Minibinder variants against a thiamine pyrophosphate enzyme domain

The target is a thiamine pyrophosphate enzyme, N-terminal TPP-binding domain-containing protein from Betaproteobacteria.

Target sequence: MDIARYSISATCAAAALQRNRVDHVVTVPDWVQLALHDRLNKGVDGIAVISCSNENQVVTVAAGLTIGGKRPLVMMQNQGLYNCFNTLRAISLDARIPMVFMVGQFGREFENIGRPAIQSRRTMVRIAEPFLRAVDVPFYCLDMEADMAKMDVAFEQAEAERTAVVLLVSAPMAWR

Starting binder sequence: MTLFPREPLGPNVSVNIGVEVYIKGGREYLDVTLALVHDDGETIEVEAETVTFDLDDEEVVLNIFDDAIAYRDRFIAAAR

Folding the sequences together gives this model.
Amino acid sequence: MDIARYSISATCAAAALQRNRVDHVVTVPDWVQLALHDRLNKGVDGIAVISCSNENQVVTVAAGLTIGGKRPLVMMQNQGLYNCFNTLRAISLDARIPMVFMVGQFGREFENIGRPAIQSRRTMVRIAEPFLRAVDVPFYCLDMEADMAKMDVAFEQAEAERTAVVLLVSAPMAWR
Amino acid sequence: MTLFPREPLGPNVSVNIGVEVYIKGGREYLDVTLALVHDDGETIEVEAETVTFDLDDEEVVLNIFDDAIAYRDRFIAAAR
Repeated sequence: MDIARYSISATCAAAALQRNRVDHVVTVPDWVQLALHDRLNKGVDGIAVISCSNENQVVTVAAGLTIGGKRPLVMMQNQGLYNCFNTLRAISLDARIPMVFMVGQFGREFENIGRPAIQSRRTMVRIAEPFLRAVDVPFYCLDMEADMAKMDVAFEQAEAERTAVVLLVSAPMAWR
Repeated sequence: MTLFPREPLGPNVSVNIGVEVYIKGGREYLDVTLALVHDDGETIEVEAETVTFDLDDEEVVLNIFDDAIAYRDRFIAAAR
């Protein structure tokens, strides 16, 4: 299994943020997306980074930015998504404030990368897709660099449907 | 701690918008707080208002995003 094939570069991800007119990234620490965090902290034109204490705060800060006419992207890991879901439900599912999440599949074993996440031996990884389906939150898997085009779809869908859309990052991002 | 991003509206003027979700008296609410900050480098003046939306009111929840935007626009216009 060639993990490099499934490691999306920070450069590719940053370019996708810029073409989608993202002006803020609201985040907590994320090991899967560490390379993108490093690129953002070194500076990407037009994008400010806001680090929060927890994932519920990330969602409320992003909601305020969205009401303010800004275009945030939310970044966290799979366990953070589970932790903040009640806040996500209130803000995006009930109040219909559009929001795009980029969620790292933390804990994914090497042998599962490139295979269906439902086959992972790690509960944290295995349950993400069934959970999102059960709560009617649209999602897309980012398995390879070509999949970064799904970020464009996610923003269009979140705005058109006034809902949350989740992008699941399959493997640790490349430092390129 | 709530992190309100401070966005410029013009020279020495910015707005921070905060969102809070909570339960009070058995009902769920969503607050939008707008803080208009005037900072000329010597003094800082803050004008803030909060609108509360009842998340248990079906008609209210359908319009929260649009209503919050309209409230923001009126708040900013009144401060100019």

All structures and binding effects described here are computed predictions, not measurements.

Round 1. By the model's reckoning, the p.Phe4Val + p.Val61Arg variant binds more strongly than the starting design, and it becomes the baseline. In the binder's helix, Val61 only grazes target Asp94 and Ala95, whereas Arg61 rests against Asp94, bringing a positive side chain to an acidic one. Binder position 4 makes no lasting contact before or after. Binder Leu62 gains a backbone hydrogen bond to target Arg96, and binder Glu7 loses its salt bridge to target Lys70. Neither swap can be credited alone.

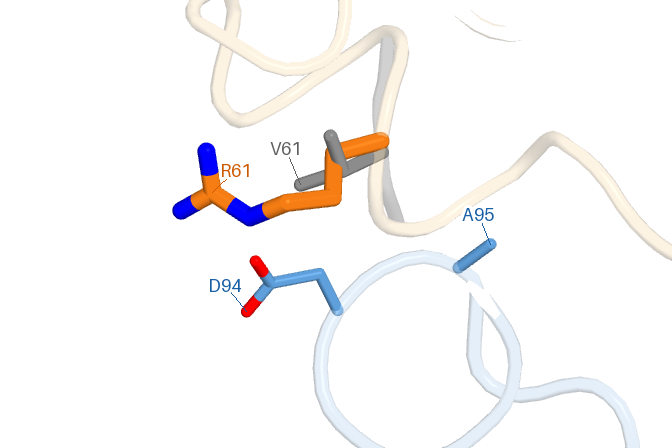
Close-up of p.Val61Arg, with the old side chain in gray, the new one in orange, and target Asp94 and Ala95 in blue. Each close-up shows one of several predicted models, with close polar atoms joined by dashes; the text follows the consensus of the predictions, so the two can differ.

Round 2. According to the structural model, p.Arg6Ile greatly increases binding, and it joins the baseline. Arg6, on the binder's first strand, has no stable partner. Ile6 sits against target Gly68 and Lys70 and forms a backbone hydrogen bond to Lys70. A compact hydrophobic residue probably settles beside this lysine more easily than another positive charge. Binder Thr2 also gains contacts with target Gln57 and Val61, and binder Val4 with target Leu65, while binder Val19 and Val32 release target Ile91 and Ile67, respectively.

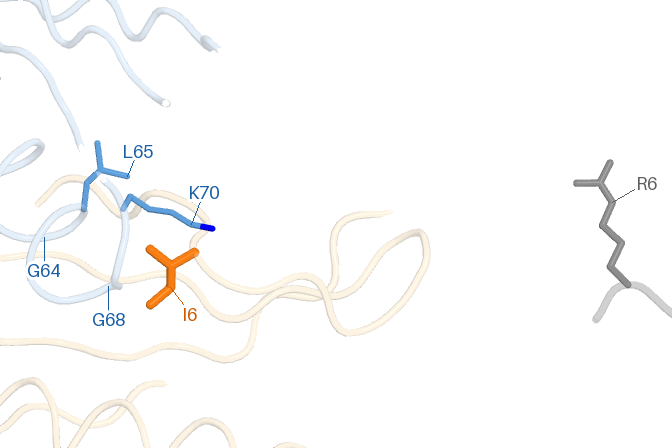
The p.Arg6Ile swap near target Gly64, Leu65, Gly68 and Lys70, with the old binder overlaid on the new pose.

Round 3. Consider p.Ile64Trp. It is predicted to hurt binding, so the baseline stands. Ile64 in the binder's helix touches target Ala95; tryptophan also reaches target Ile67 and Ile97 and hydrogen-bonds to the Ala95 backbone. However, binder Val19, Arg61 and Phe65 lose their respective contacts with target Thr60, Asp94 and Thr66, suggesting that the large ring disturbs the surrounding fit.

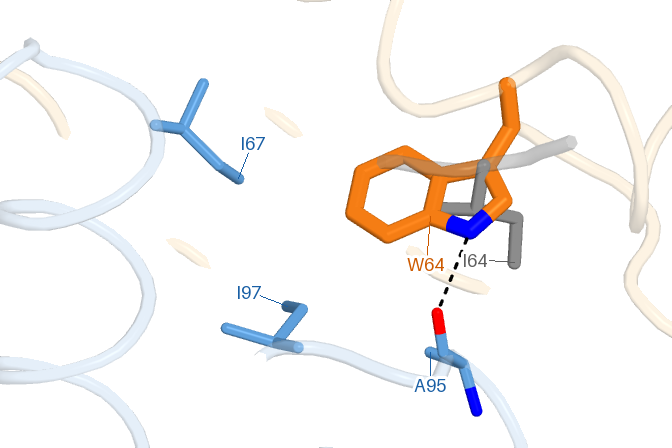
The p.Ile64Trp swap with target Ile67, Ala95 and Ile97.

Round 4. If we introduce p.Ile6Trp, the expected result is much looser binding, and Ile6 stays. Tryptophan keeps neither the packing against target Gly68 and Lys70 nor the backbone hydrogen bond, probably because it is too bulky to sit there. Binder Glu7 regains its salt bridge to target Lys70, which does not make up the loss.

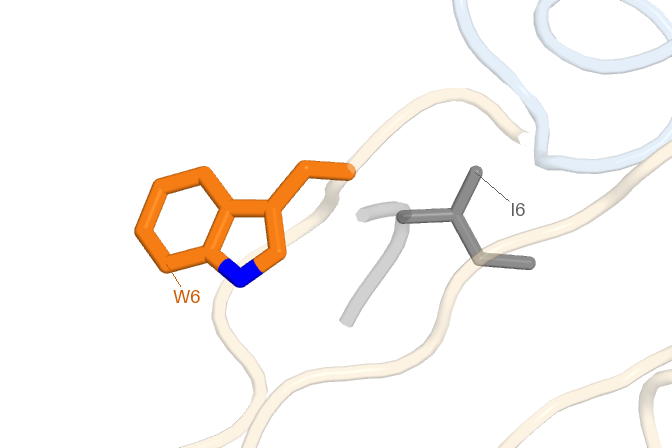
The p.Ile6Trp swap, with the old binder overlaid on the new pose and no target residue near enough to draw.

Round 5. According to the prediction, p.Leu30Phe makes the binder about as good as before at holding the target, and it is not kept. On the binder's third strand, Leu30 skims target Ile91, Ala95 and Ile97. Phenylalanine lies firmly against these and target Ile67. The contacts do not explain why this brings no gain.

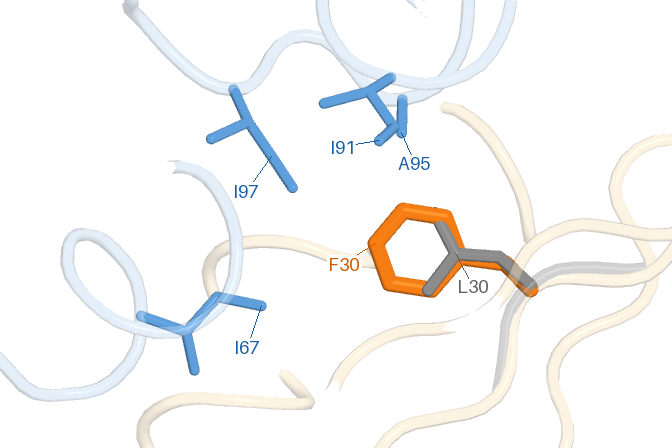
The p.Leu30Phe swap with target Ile67, Ile91, Ala95 and Ile97.

Round 6. By the model's reckoning, the p.Val19Met + p.Glu28Trp variant is a weaker binder than the baseline, and both swaps are dropped. On the binder's second strand, Val19 meets target Thr60 and Ala63, while methionine meets Ala63, Gly64 and Ile67. Binder Trp28 touches target Asn86 but gives up the salt bridge from Glu28 to target Arg89. Losing that charge pair is a plausible cause, though the swaps are not tested separately.

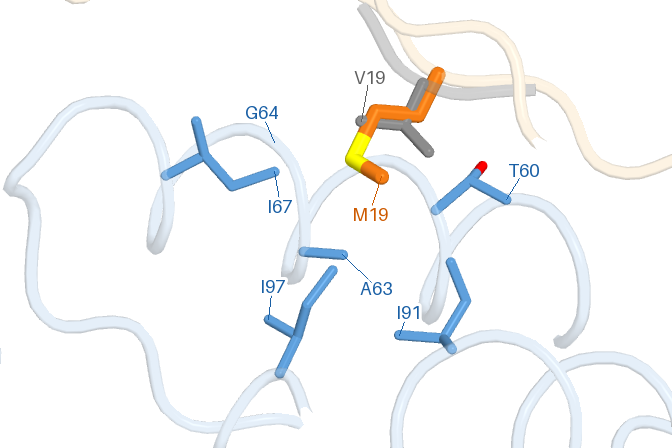
The p.Val19Met swap with target Thr60, Ala63, Gly64, Ile67, Ile91 and Ile97.

Round 7. According to the structural model, p.Ile6Asp sharply decreases binding, so the baseline is unchanged. Although aspartate could in principle pair with target Lys70, it holds no contact, losing isoleucine's packing and backbone hydrogen bond. The site seems to need nonpolar surface more than an opposite charge.

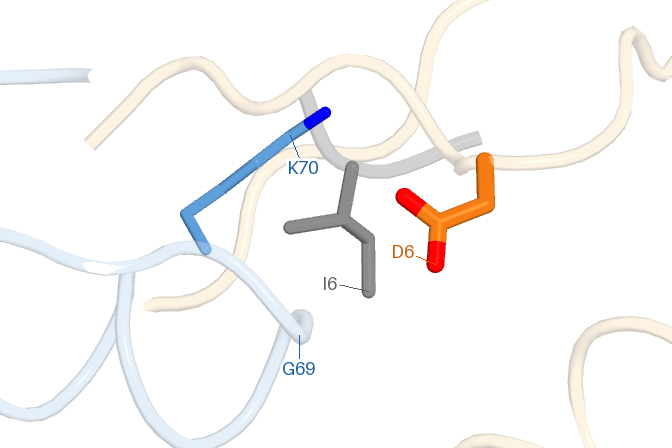
The p.Ile6Asp swap near target Gly69 and Lys70, with the old binder overlaid on the new pose.

Round 8. Take p.Ile6Tyr. It is predicted to hurt binding badly and is set aside. Tyrosine still touches target Gly68, but both the packing and the backbone hydrogen bond with target Lys70 disappear. As with tryptophan, a broad ring may keep the strand from lying close to the target loop.

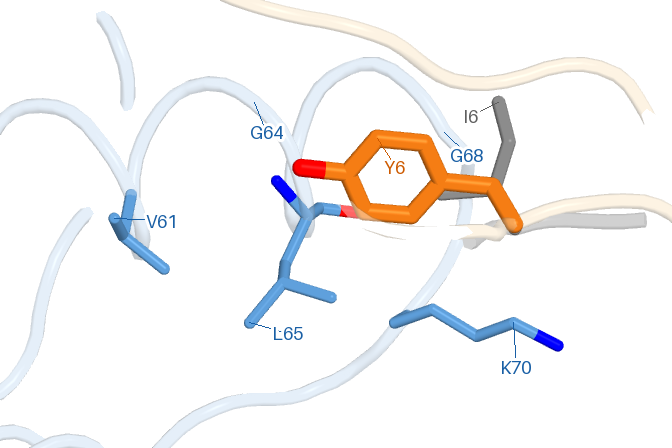
The p.Ile6Tyr swap with target Val61, Gly64, Leu65, Gly68 and Lys70.

Round 9. If we introduce p.His38Lys + p.Phe65Tyr, modelled binding stays roughly steady, and neither swap is kept. Binder position 38 has no lasting target contact in either form. In the binder's helix, Tyr65 covers the same target residues as Phe65: Thr66, Ile67, Ile97, Pro98 and Arg162. The shared ring appears to do the work, with little added by the hydroxyl.

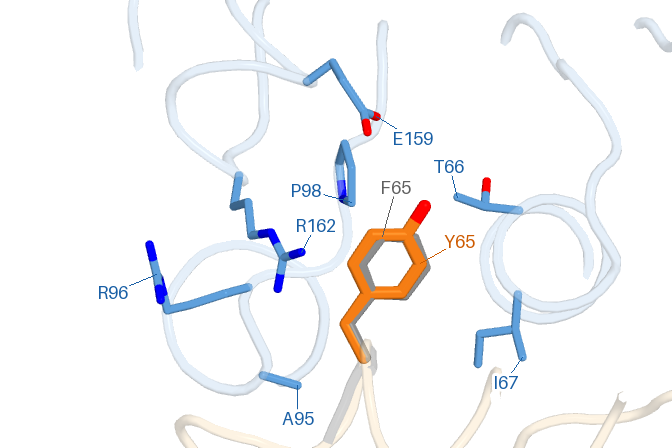
The p.Phe65Tyr swap with target residues including Thr66, Ile67, Pro98 and Arg162.

Round 10. According to the prediction, p.Ile6Val + p.Ile64Leu leaves the binder's hold about the same, and the baseline stands. Binder Val6 preserves the contacts with target Gly68 and Lys70, including the backbone hydrogen bond, and adds target Leu65. Valine, like isoleucine, is beta-branched and suits a strand. Binder Leu64 rests on target Ala95 just as Ile64 does.

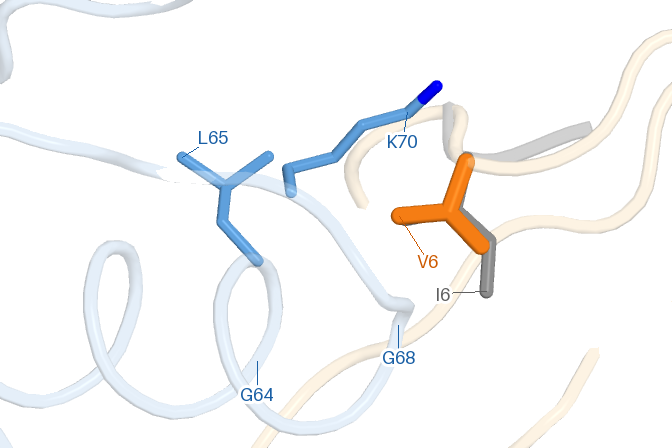
The p.Ile6Val swap with target Gly64, Leu65, Gly68 and Lys70.

Round 11. By the model's reckoning, the p.Ile64Arg variant binds more weakly than the baseline, so Ile64 stays. Isoleucine sits against target Ala95, but arginine only brushes it and neighboring Asp94, forming no salt bridge. A long, charged side chain is probably a poor cover for alanine's methyl group.

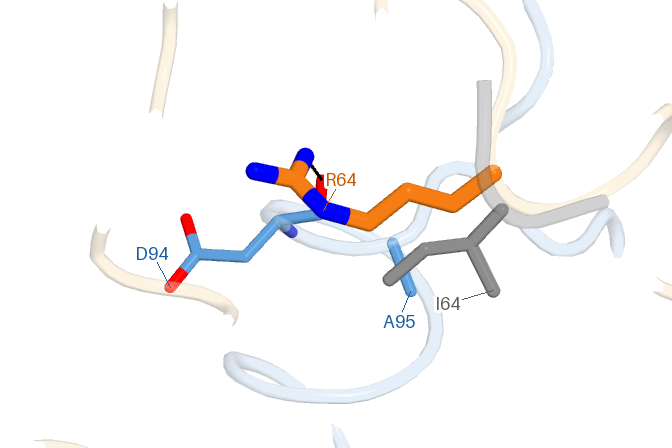
The p.Ile64Arg swap with target Asp94 and Ala95.

Round 12. According to the structural model, p.Ile17Leu leaves binding essentially unaffected, and it is not carried forward. Both isomers reach from the binder's second strand to Gly64 and Ile67 on a target helix, so branching seems to matter little here. Binder Ile6 loses its packing against target Lys70, and binder Val19 against target Thr60, at no evident cost.

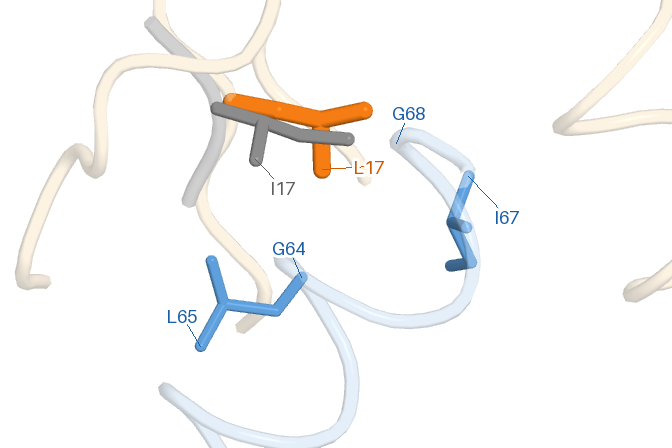
The p.Ile17Leu swap with target Gly64, Leu65, Ile67 and Gly68.

Round 13. Consider p.Arg61Met. It makes little difference to predicted binding, and the baseline keeps Arg61. Methionine leans on target Asp94 as arginine does, which suggests that this helix position does not require a positive charge.

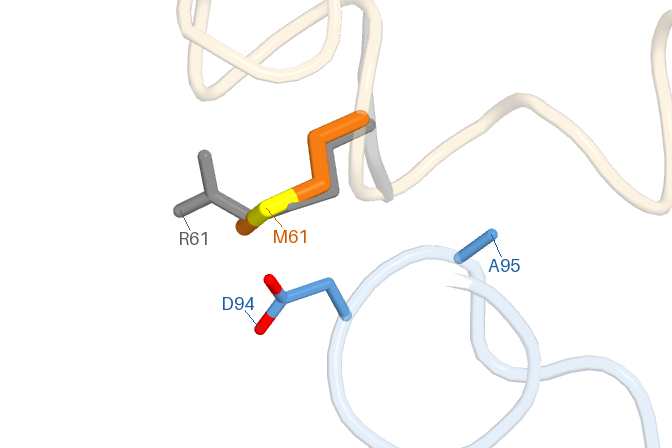
The p.Arg61Met swap with target Asp94 and Ala95.

Round 14. If we introduce p.Leu55Ile, computed binding holds about level, and Leu55 stays. This binder loop residue trades glancing contacts with target Ala90 and Ala95 for a closer one with target Asp94. A nonpolar side chain probably gains little beside an acidic one.

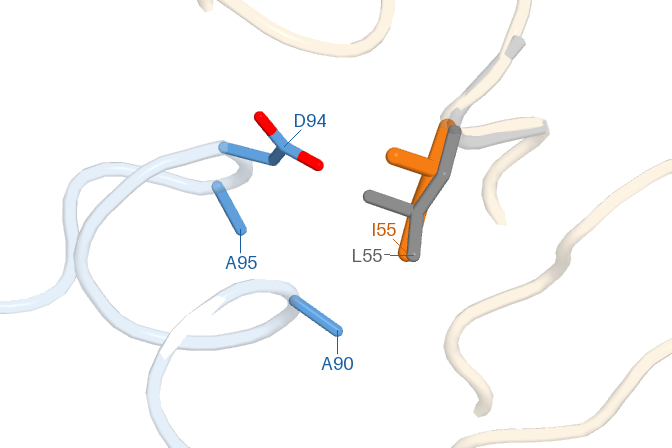
The p.Leu55Ile swap with target Ala90, Asp94 and Ala95.

Round 15. According to the prediction, p.Ile6Met + p.Arg72Glu makes the binder worse at holding the target, and both swaps are dropped. Binder Met6 keeps target Gly68 and the backbone hydrogen bond to target Lys70, but no longer packs against that lysine. In the binder's helix, Arg72 hydrogen-bonds to the backbone of target Ile67 and touches Gly68; glutamate cannot donate that bond and hardly reaches either residue. Either swap, or both, could be responsible.

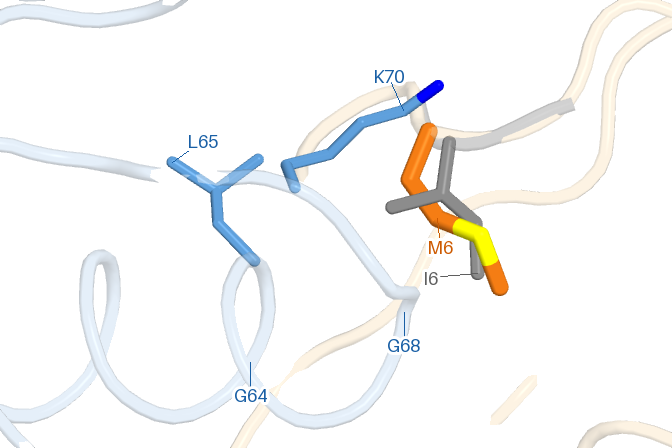
The p.Ile6Met swap with target Gly64, Leu65, Gly68 and Lys70.

Round 16. By the model's reckoning, the p.Val21Gly + p.Arg61Ser variant binds about as well as the baseline, which is retained. Glycine removes the second-strand contact of binder Val21 with target Ala90 and Ile91. Binder Ser61 replaces packing against target Asp94 with a hydrogen bond to its backbone. The effects may both be small, or they may cancel.

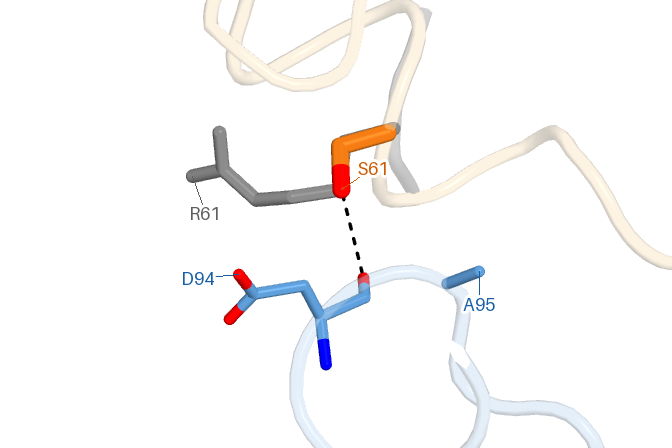
The p.Arg61Ser swap with target Asp94 and Ala95.

The best design overall is the baseline from round 2, carrying p.Phe4Val + p.Arg6Ile + p.Val61Arg. It is predicted to bind far better than the starting design, and its interface is modelled with confidence.

Final binder sequence: MTLVPIEPLGPNVSVNIGVEVYIKGGREYLDVTLALVHDDGETIEVEAETVTFDLDDEEVRLNIFDDAIAYRDRFIAAAR

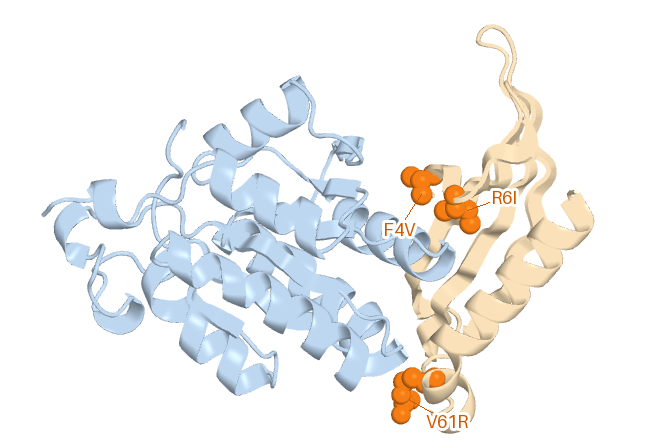
The whole final complex, with the target in pale blue, the binder in pale orange and side chains that differ from the start as orange spheres.

The predictions most clearly favor a compact, beta-branched hydrophobic residue at binder position 6, against target Gly68 and Lys70, with a backbone hydrogen bond to Lys70. Isoleucine fits and valine appears to as well, while arginine, aspartate, tyrosine and tryptophan fare far worse. They also favor nonpolar cover around target Ile67, Ala95 and Ile97. On the binder, this comes from isoleucine or leucine at 17, phenylalanine or tyrosine at 65, and a medium aliphatic residue at 64, where tryptophan and arginine are best avoided.

On the less certain evidence of paired swaps, the predictions favor keeping binder Val19 against target Thr60 and Ala63, binder Glu28 paired with target Arg89, and binder Arg72 bonded to the backbone of target Ile67. Binder position 61 accepts several side chains that engage target Asp94, charged or not, and extra bulk at binder position 30 brings no predicted benefit.